Notes on a minibinder for the 30S ribosomal protein S3Ae

The target is the 30S ribosomal protein S3Ae from a Candidatus Woesearchaeota archaeon; the chain used here may be only one domain of it.

Target sequence: MAVQSLQKKGRKKWYTISSTSHFKEKSLGETMAYEPENLIGRTVNVSMSNLTGNLRMQNVRINFKIKEVKDNTAFTEIVGYEVSPSHVRRIVRAGRDRVDVSLLKKTKDGVKVRVKPLLLTRFNTHKSARRDLKKKCEEFFDKLLKNLDYTTFVSELISNKVHVEMKQFLNKTYPLGGVEIRAMKKIEK

Starting binder, 64 residues: GAEEFIKKMKEIAEKMKKEDGEVDLIEYFSNFYSYAEEYGVNDLSEEQDFAAELLKFLEELKKQ

Modelled complex:
């Protein structure tokens, strides 16, 4: 056995972690690894405020996962979107019903996603209205994701376009005081 | 007020379209939340209604 293979496993090298096109490949920082393949699958959780430079956007965190390393750059994909629990508590109000939904759906390009919409009714509601809202919310995401690739869905989620369209769709059934997407997660196989 | 907020956001959209050729929604809504706070728009329902109005404006602007 060559001495080199035992004593010189390699030096740790610096790699720049790149975000996605959603954020114009803004750097997420640097990390070290002995081999580039050791970086694959590592995740970085970043506040939207850090990504956009807007402190007002601290309520949302984005989870990036390293998918590929080329040269000294680790390229990522977005695998998660979360809203802080404190923001959720702030938007819930007395005299309204909170409807939590959890949906597992596929995008147009076959990516499975877990989405957790949060619906706030304008007035107190009975159980049948809440059940109908959950069903209509599922219909909304069925229609939405049938027509969107994952990358585009994430862009619309981050820009709140999903929130606006969801509220408009559901308001036809029952008046809402607001909507939120508490979480989205890419489901991997 | 609300009227000044909407006017400001429309001005920003027009500036972005002129300078960049398009309105990047992620950047636009970053500005939205900053100016919403500045102009006292704090209610979730109100914010989402204004966002809907501005998205409609952006669609109209895109046709130009």
């Amino acid at each position: 056995m060559a001495v080199q293979s035992l004593q010189k496993k390699g030096r740790k090298k610096w790699y720049t972690i790149s975000s996605t096109s959603h954020f114009k490949e803004k750097s997420l920082g640097e990390t070290m690894a002995y081999e580039p393949e050791n970086l694959i699958g590592r995740t970085v959780n970043v506040s939207m405020s850090n990504l956009t430079g807007n402190l007002r956007m601290q309520n949302v965190r984005i989870n990036f996962k390293i998918k590929e390393v080329k040269d000294n750059t680790a390229f990522t994909e977005i695998v998660g979107y979360e809203v802080s629990p404190s923001h959720v508590r702030r938007i819930v109000r007395a005299g309204r019903d909170r409807v939590d939904v959890s949906l597992l759906k596929k995008t147009k390009d076959g990516v499975k996603v877990r989405v957790k919409p949060l619906l706030l009714t304008r007035f107190n509601t009975h159980k049948s209205a809440r059940r109908d809202l959950k069903k209509k919310c599922e219909e909304f995401f069925d229609k939405l994701l049938k027509n969107l690739d994952y990358t585009t869905f994430v862009s619309e989620l981050i820009s709140n376009k999903v929130h606006v369209e969801m509220k408009q769709f559901l308001n036809k059934t029952y008046p809402l005081g607001g909507v939120e997407i508490r979480a989205m997660k890419k489901i991997e196989k | 007020g609300a009227e000044e907020f909407i006017k400001k956001m429309k001005e920003i959209a027009e500036k972005m379209k002129k300078e960049d050729g398009e309105v990047d929604l992620i950047e636009y809504f970053s500005n939205f939340y900053s100016y919403a706070e500045e102009y006292g728009v704090n209610d979730l329902s109100e914010e989402q209604d204004f966002a809907a109005e501005l998205l409609k404006f952006l669609e109209e602007l895109k046709k130009q």

Every structure and every statement about binding in these notes was computed, and nothing was measured in a laboratory.

The first round took the starting binder as the reference and made one swap, isoleucine 26 to glutamate. Ile26 sat on the binder's second helix, where its side chain packed against His22 and Ile158 of the target. After the swap, the predicted affinity for the target was far lower. The model no longer settled on a placement it could trust, so there were no new contacts to read. A likely reason is that a charged side chain is costly to bury beside a greasy residue such as the target's Ile158. The reference stayed as it was.

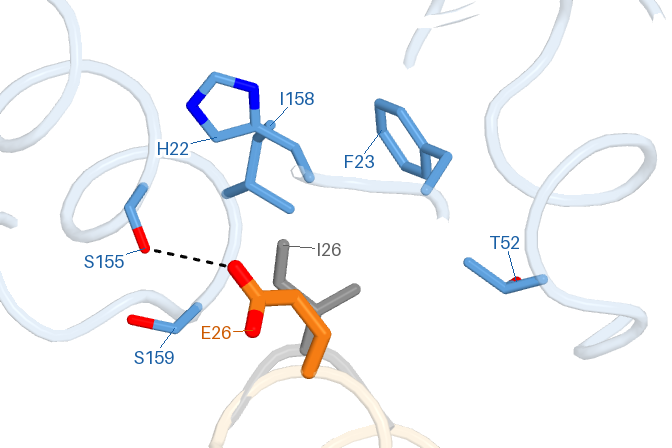
Isoleucine 26 to glutamate, with the old side chain in gray, the new one in orange and target residues, including His22 and Ile158, in blue. Dashes in these pictures mark polar contacts in a single prediction; a bond that most other predictions lack is treated as absent in the text.

The next round moved to the third helix, with aspartate 49 to proline. Asp49 formed a salt bridge with the target's Lys167. In this binder, the swap was predicted to reduce binding by a large margin. Again the predicted pose was too uncertain to yield contacts. Proline fits poorly inside a helix and carries no charge to offer a lysine, so both the helix and the salt bridge probably suffered. The starting binder remained the reference.

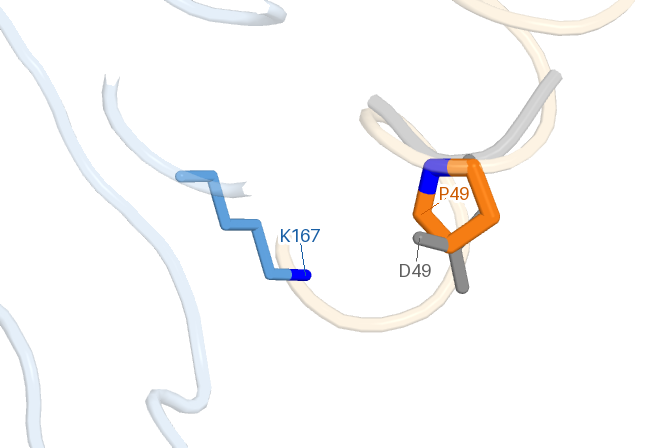
Aspartate 49 to proline, beside Lys167 of the target.

Serine 30 to alanine came next, on the second helix. Ser30 hydrogen-bonded to the target's Asn54 through both its side chain and its backbone. With alanine there, the predicted affinity of the binder for the target stayed about where it was. Ala30 kept the backbone hydrogen bond to Asn54 and packed against Thr52. The side chain's hydrogen bond was probably worth little by itself, since a small nonpolar group could stand in for it. The swap was not carried forward.

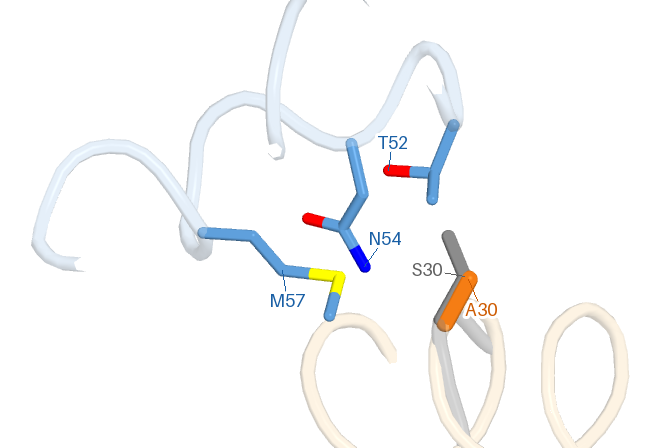
Serine 30 to alanine, near Thr52, Asn54 and Met57 of the target.

The following round tried glutamate 37 to aspartate, further along the second helix. Glu37 packed against the target's Arg56 and formed a salt bridge with it. After the swap, the predicted affinity for the target was about the same. Asp37 made the same two contacts with Arg56. The two side chains carry the same negative charge and differ only in length, which is probably why so little changed. The reference kept its glutamate.

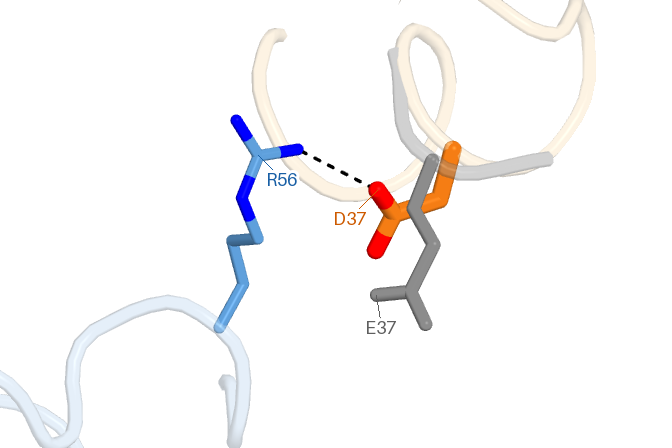
Glutamate 37 to aspartate, facing Arg56 of the target.

Then came leucine 44 to phenylalanine, near the start of the third helix. Leu44 packed against Ile91 and Gly178 of the target. In this binder, the swap was not predicted to alter binding noticeably. Phe44 held both of those contacts and reached Leu120 and Val179 as well. This patch of the target is largely nonpolar, so it probably accepts either greasy side chain, but the wider contact brought no predicted gain. Leucine stayed in the reference.

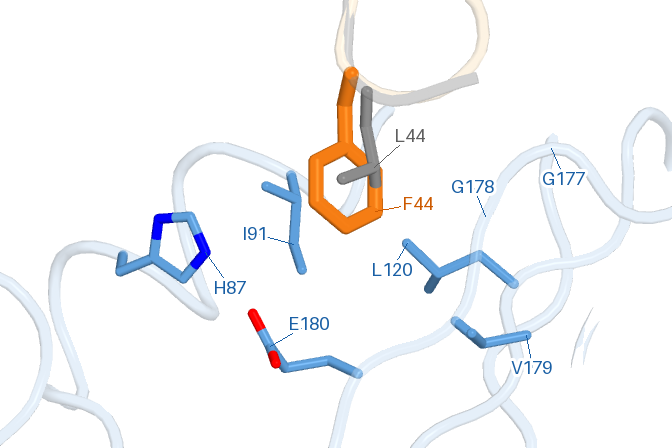
Leucine 44 to phenylalanine, among Ile91, Leu120, Gly178 and Val179 of the target.

Two swaps were made together in the next round: phenylalanine 29 to tryptophan, on the second helix, and aspartate 43 to serine, in the loop before the third. Phe29 packed against the target's Ser159, while Asp43 came only loosely near Arg93. With both swaps, the predicted affinity of the binder for the target stayed roughly where it was. Trp29 packed against Ser159 and Asn160 and hydrogen-bonded to the backbone of Ser159; Ser43 made no lasting contact. Elsewhere, the salt bridge between the binder's Glu27 and the target's Lys24 was lost, which may have offset what the tryptophan added. Neither swap was kept.

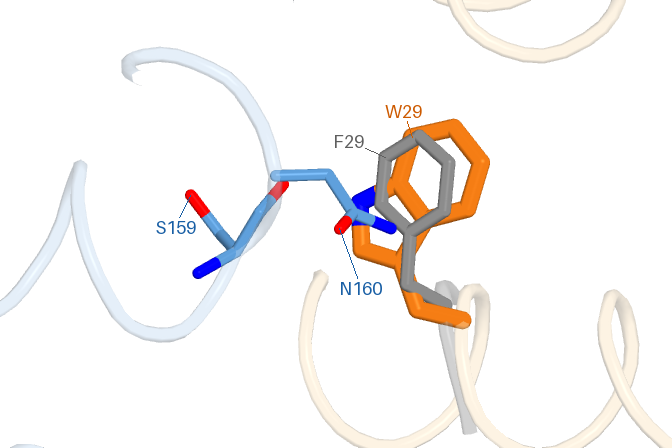
Phenylalanine 29 to tryptophan, next to Ser159 and Asn160 of the target.

Another pair followed: aspartate 24 to phenylalanine, in the loop before the second helix, and tyrosine 33 to histidine, in the middle of that helix. Asp24 had only a passing contact with the target's Lys24. Tyr33 packed against Arg56 and Met57 and hydrogen-bonded to Asn160. After these swaps, the predicted affinity for the target was about the same. Phe24 found no steady partner, while His33 kept Met57 and the hydrogen bond to Asn160 but no longer packed on Arg56. Histidine is also a polar aromatic residue, which may be why it could partly replace tyrosine. The reference did not change.

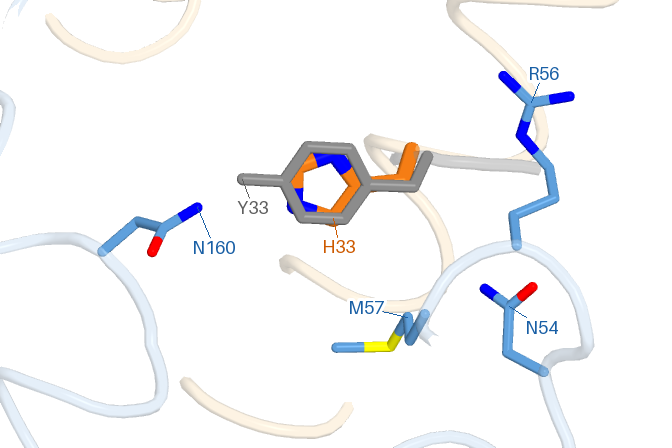
Tyrosine 33 to histidine, close to Arg56, Met57 and Asn160 of the target.

The next round returned to the third helix with glutamate 47 to glutamine and aspartate 49 to glutamate. Glu47 formed a salt bridge with the target's Arg56, and Asp49 formed one with Lys167. In this binder, the pair was predicted to leave binding about as it was. Gln47, which has no charge, lost its contact with Arg56. Glu49 kept its negative charge but paired with Arg122 instead of Lys167. With several basic residues nearby, an acid at position 49 can probably find a partner at either length. Both original residues stayed.

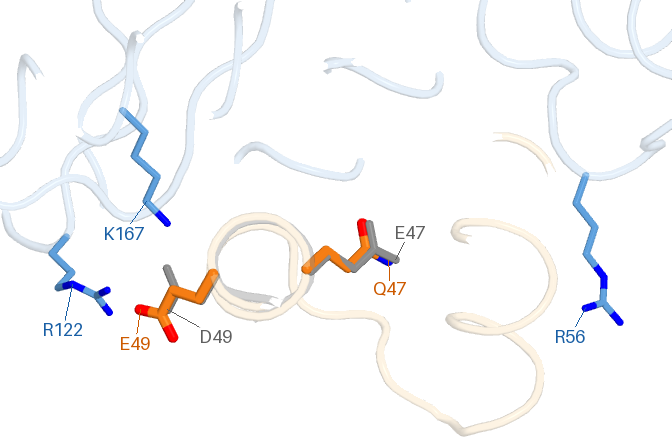
Glutamate 47 to glutamine and aspartate 49 to glutamate, near Arg56, Arg122 and Lys167 of the target.

Tyrosine 28 to phenylalanine was next, on the second helix. Tyr28 made no steady contact with the target. With this swap, the predicted affinity of the binder for the target rose. Phe28 did not touch the target either. Two contacts appeared nearby, a salt bridge from the binder's Asp24 to the target's Lys24 and packing of Leu25 on Ser159, but both had also turned up in earlier rounds that brought no gain. The contacts therefore do not explain the result. Phenylalanine 28 was carried forward, and this design became the new reference.

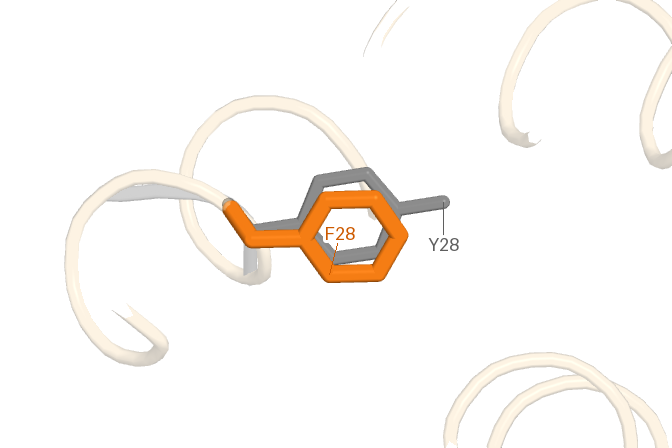
Tyrosine 28 to phenylalanine, a position with no target residue close enough to be drawn.

On that new reference, leucine 55 to tyrosine was tried, toward the far end of the third helix. Leu55 packed against Lys161 and Val164 of the target. After the swap, the predicted affinity for the target was about the same. Tyr55 kept both packing contacts and added hydrogen bonds to the side chain of Ser159 and to the backbone of Ser159 and Lys161. Tyrosine is large enough to cover the same surface, but the cost of burying its polar group may have cancelled the added bonds. Leucine was retained.

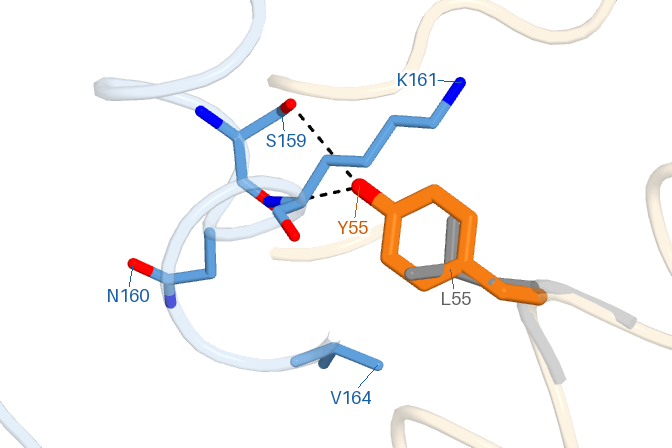
Leucine 55 to tyrosine, against Ser159, Asn160, Lys161 and Val164 of the target.

The next round paired glutamate 37 to tyrosine, on the second helix, with glutamine 48 to proline, on the third. In this reference Glu37 had only a light contact with the target's Arg56. Gln48 packed against Lys167, and its side chain hydrogen-bonded to the backbone of Val179. In this binder, the pair was predicted to reduce binding severely. No dependable pose came out, so neither new residue could be assigned contacts. Proline within a helix is the likelier culprit, though the pair cannot show that. The reference was left alone.

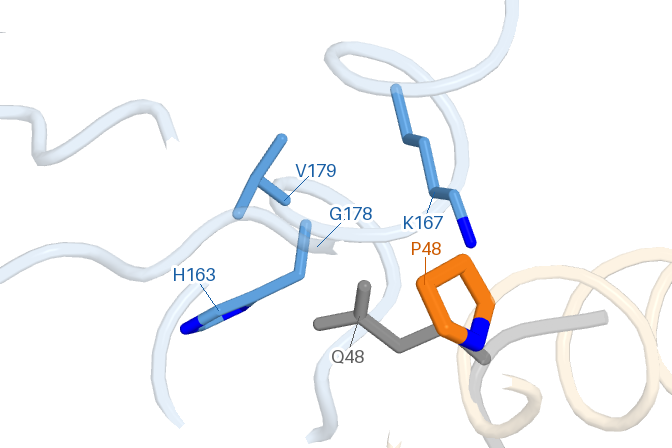
Glutamine 48 to proline, with the variant laid onto the earlier design's pose, near Lys167, Gly178 and Val179 of the target.

Glutamine 48 was then changed on its own, to glutamate. The starting contacts were those just described, with Lys167 and the backbone of Val179. With this swap, the predicted affinity of the binder for the target fell steeply. Yet Glu48 kept both contacts, packed on Gly178 and gained a salt bridge with Lys167. The neighboring Ser45 lost its backbone hydrogen bond to Lys167 and its packing on Gly177, which hardly seems enough to account for so large a drop. An attractive charge pair on paper was no guarantee here. Glutamine stayed.

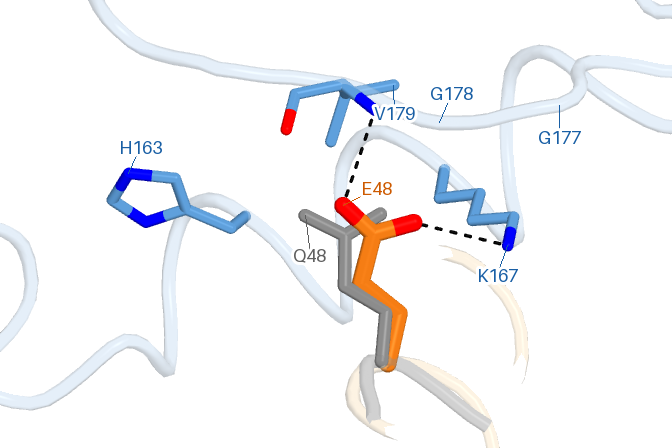
Glutamine 48 to glutamate, beside Lys167, Gly178 and Val179 of the target.

The following round combined serine 45 to leucine with aspartate 49 to methionine, one helical turn apart on the third helix. Ser45 hydrogen-bonded to the target's Lys167 through both side chain and backbone and packed on Gly177; Asp49 formed a salt bridge with Lys167. After the two swaps, the predicted affinity for the target was lower. Leu45 packed on Arg122 instead, and Met49 had no steady contact. Two nonpolar side chains had replaced two polar partners of a lysine, which probably suited that charge poorly. Which swap mattered more cannot be told. The reference held.

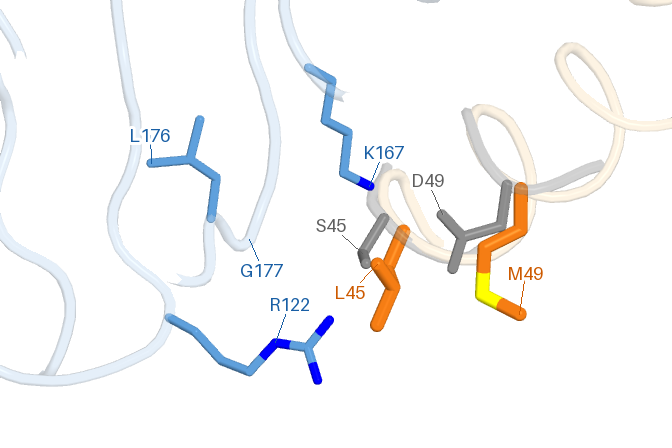
Serine 45 to leucine and aspartate 49 to methionine, around Arg122, Lys167 and Gly177 of the target.

Position 29 came up again with phenylalanine 29 to alanine. Phe29 packed on the target's Ser159. In this binder, the swap was predicted to boost binding. Ala29, though much smaller, packed on Ser159 too. The binder's Asp43 gained a salt bridge with Arg96, while Asp24 lost its salt bridge with Lys24 and Leu25 its packing on Ser159. That mixed exchange does not clearly explain the gain. Alanine 29 joined phenylalanine 28 in the new reference.

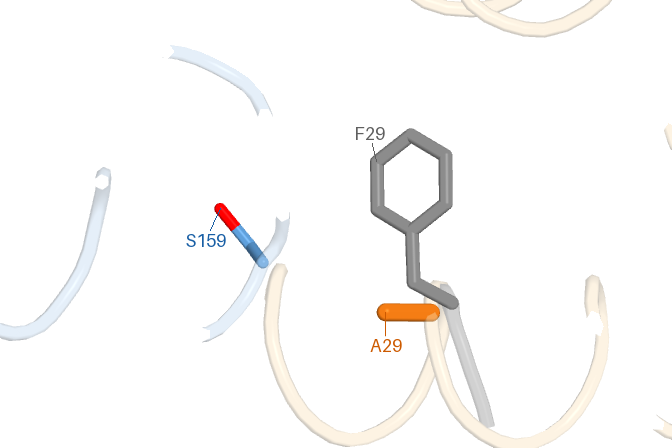
Phenylalanine 29 to alanine, next to Ser159 of the target.

Two histidines were introduced next: tyrosine 33 to histidine and glutamine 48 to histidine. Tyr33 packed on Met57 and hydrogen-bonded to Asn160 of the target; Gln48 had its usual contacts with Lys167 and the backbone of Val179. With both swaps, the predicted affinity of the binder for the target fell sharply. His33 kept only Met57. His48 held Gln48's contacts and also packed on Gly178 and Val179, but Ser45 and Asp49 both lost their bonds to Lys167. The bulkier ring at position 48 may have disturbed those neighbors, though the two swaps were not separated. Neither was kept.

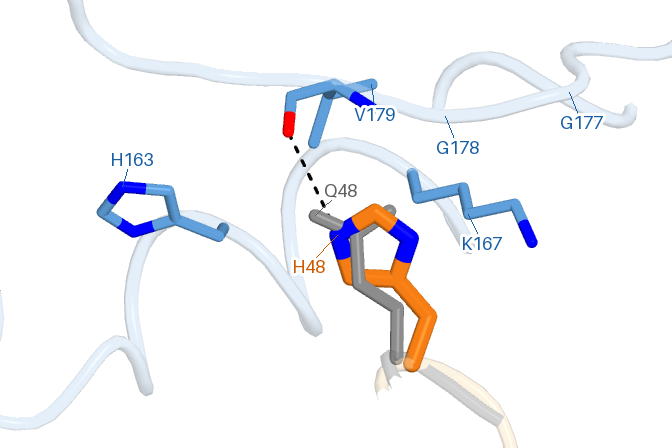
Glutamine 48 to histidine, near His163, Lys167, Gly178 and Val179 of the target.

The next round changed two neighbors on the second helix, alanine 29 to tyrosine and serine 30 to valine. Ala29 packed on the target's Ser159, and Ser30 hydrogen-bonded to Asn54 through side chain and backbone. After this pair, the predicted affinity for the target was higher. Tyr29 packed on Met57, Ser159 and Asn160, and Val30 on Thr52 and Met57, while both bonds to Asn54 were gone. The added nonpolar and aromatic surface around Met57 probably outweighed them, but the credit belongs to the pair. Both swaps went into the new reference, alongside phenylalanine 28.

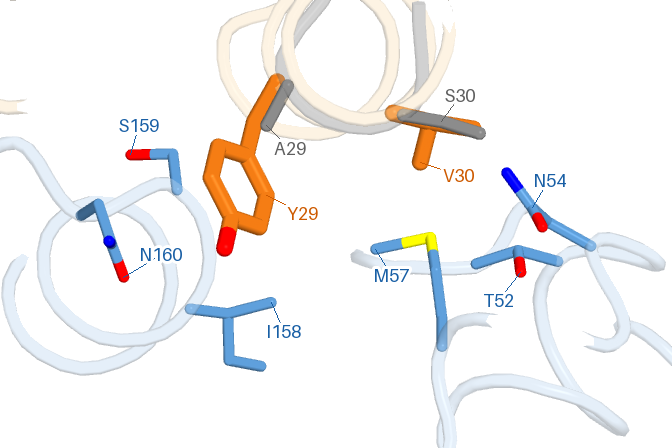
Alanine 29 to tyrosine and serine 30 to valine, around Thr52, Met57, Ser159 and Asn160 of the target.

Lysine 10 to arginine, on the first helix, was then combined with tyrosine 33 to glycine. Lys10 had no steady contact with the target. Tyr33 now packed on Arg56 and Met57, and its side chain hydrogen-bonded to the backbone of Arg56. In this binder, the pair was predicted to reduce binding greatly. Arg10 touched nothing lasting, and Gly33 only grazed Arg56. Glycine has no side chain to fill the space a tyrosine leaves, which is the likelier cause, although the two swaps were not tested apart. The reference was unchanged.

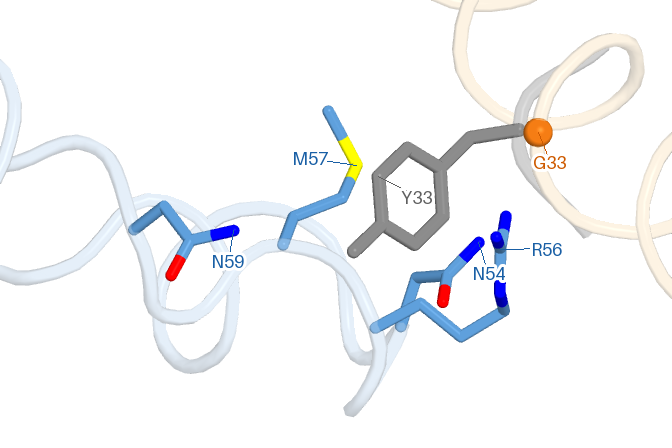
Tyrosine 33 to glycine, near Asn54, Arg56, Met57 and Asn59 of the target.

The next round made one swap, leucine 25 to glutamate, at the start of the second helix. Leu25 lay loosely against Glu156, Ser159 and Lys161 of the target. With this swap, the predicted affinity of the binder for the target fell. Glu25 kept only light contact with Ser159 and Lys161. A second negative charge so close to the target's Glu156 was probably unwelcome. Leucine 25 stayed.

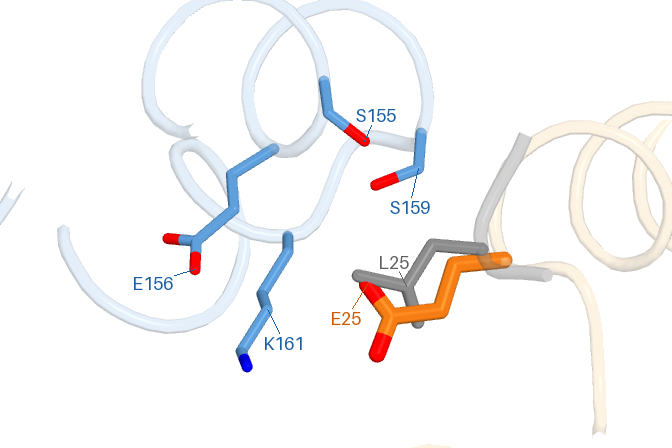
Leucine 25 to glutamate, near Glu156, Ser159 and Lys161 of the target.

No round after the tyrosine 29 and valine 30 pair displaced it, so that design was the overall best, with a predicted affinity far above the starting binder's. It carried three changes from the start: phenylalanine 28, tyrosine 29 and valine 30.

Final binder: GAEEFIKKMKEIAEKMKKEDGEVDLIEFYVNFYSYAEEYGVNDLSEEQDFAAELLKFLEELKKQ

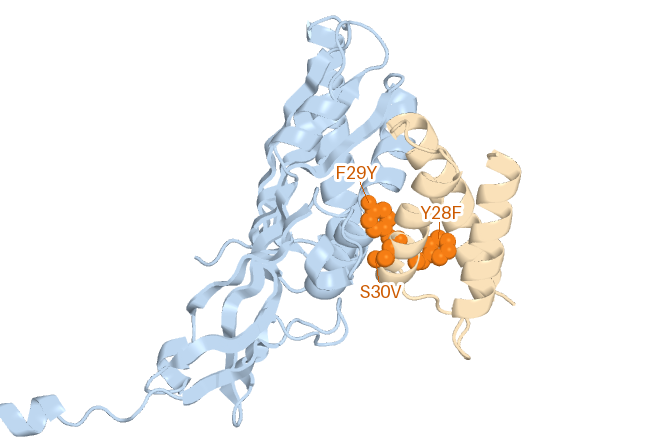
The whole final complex, with the target in pale blue, the binder in pale orange and the side chains that differ from the start as orange spheres.

The predictions favor a binder that presents two helices with different chemistry. On the second helix, position 26 wants a greasy side chain against His22 and Ile158, and glutamate should be avoided there. Position 25 also favored leucine over glutamate. Tyrosine 29 and valine 30 did well together over Met57, but alanine at either position was tolerated or better in its own round, so neither large residue is proven necessary. Position 33 favors an aromatic: glycine did badly in a pair, and histidine gave mixed results, also in pairs. Position 37 suits an acid of either length facing Arg56.

On the third helix, positions 44 and 55 want nonpolar cover, and each accepted a larger aromatic without gain. Glutamine 48 is the residue to leave alone: glutamate was much worse by itself, and proline and histidine were much worse in pairs. Position 49 favors an acid near Lys167 and Arg122. Proline should be avoided there, and losing the acid along with serine 45 was harmful. The salt bridge from Glu47 looks dispensable, though that too was seen only in a pair. Lastly, phenylalanine 28 helped without touching the target, a reminder that a contact list does not capture everything the predictions respond to.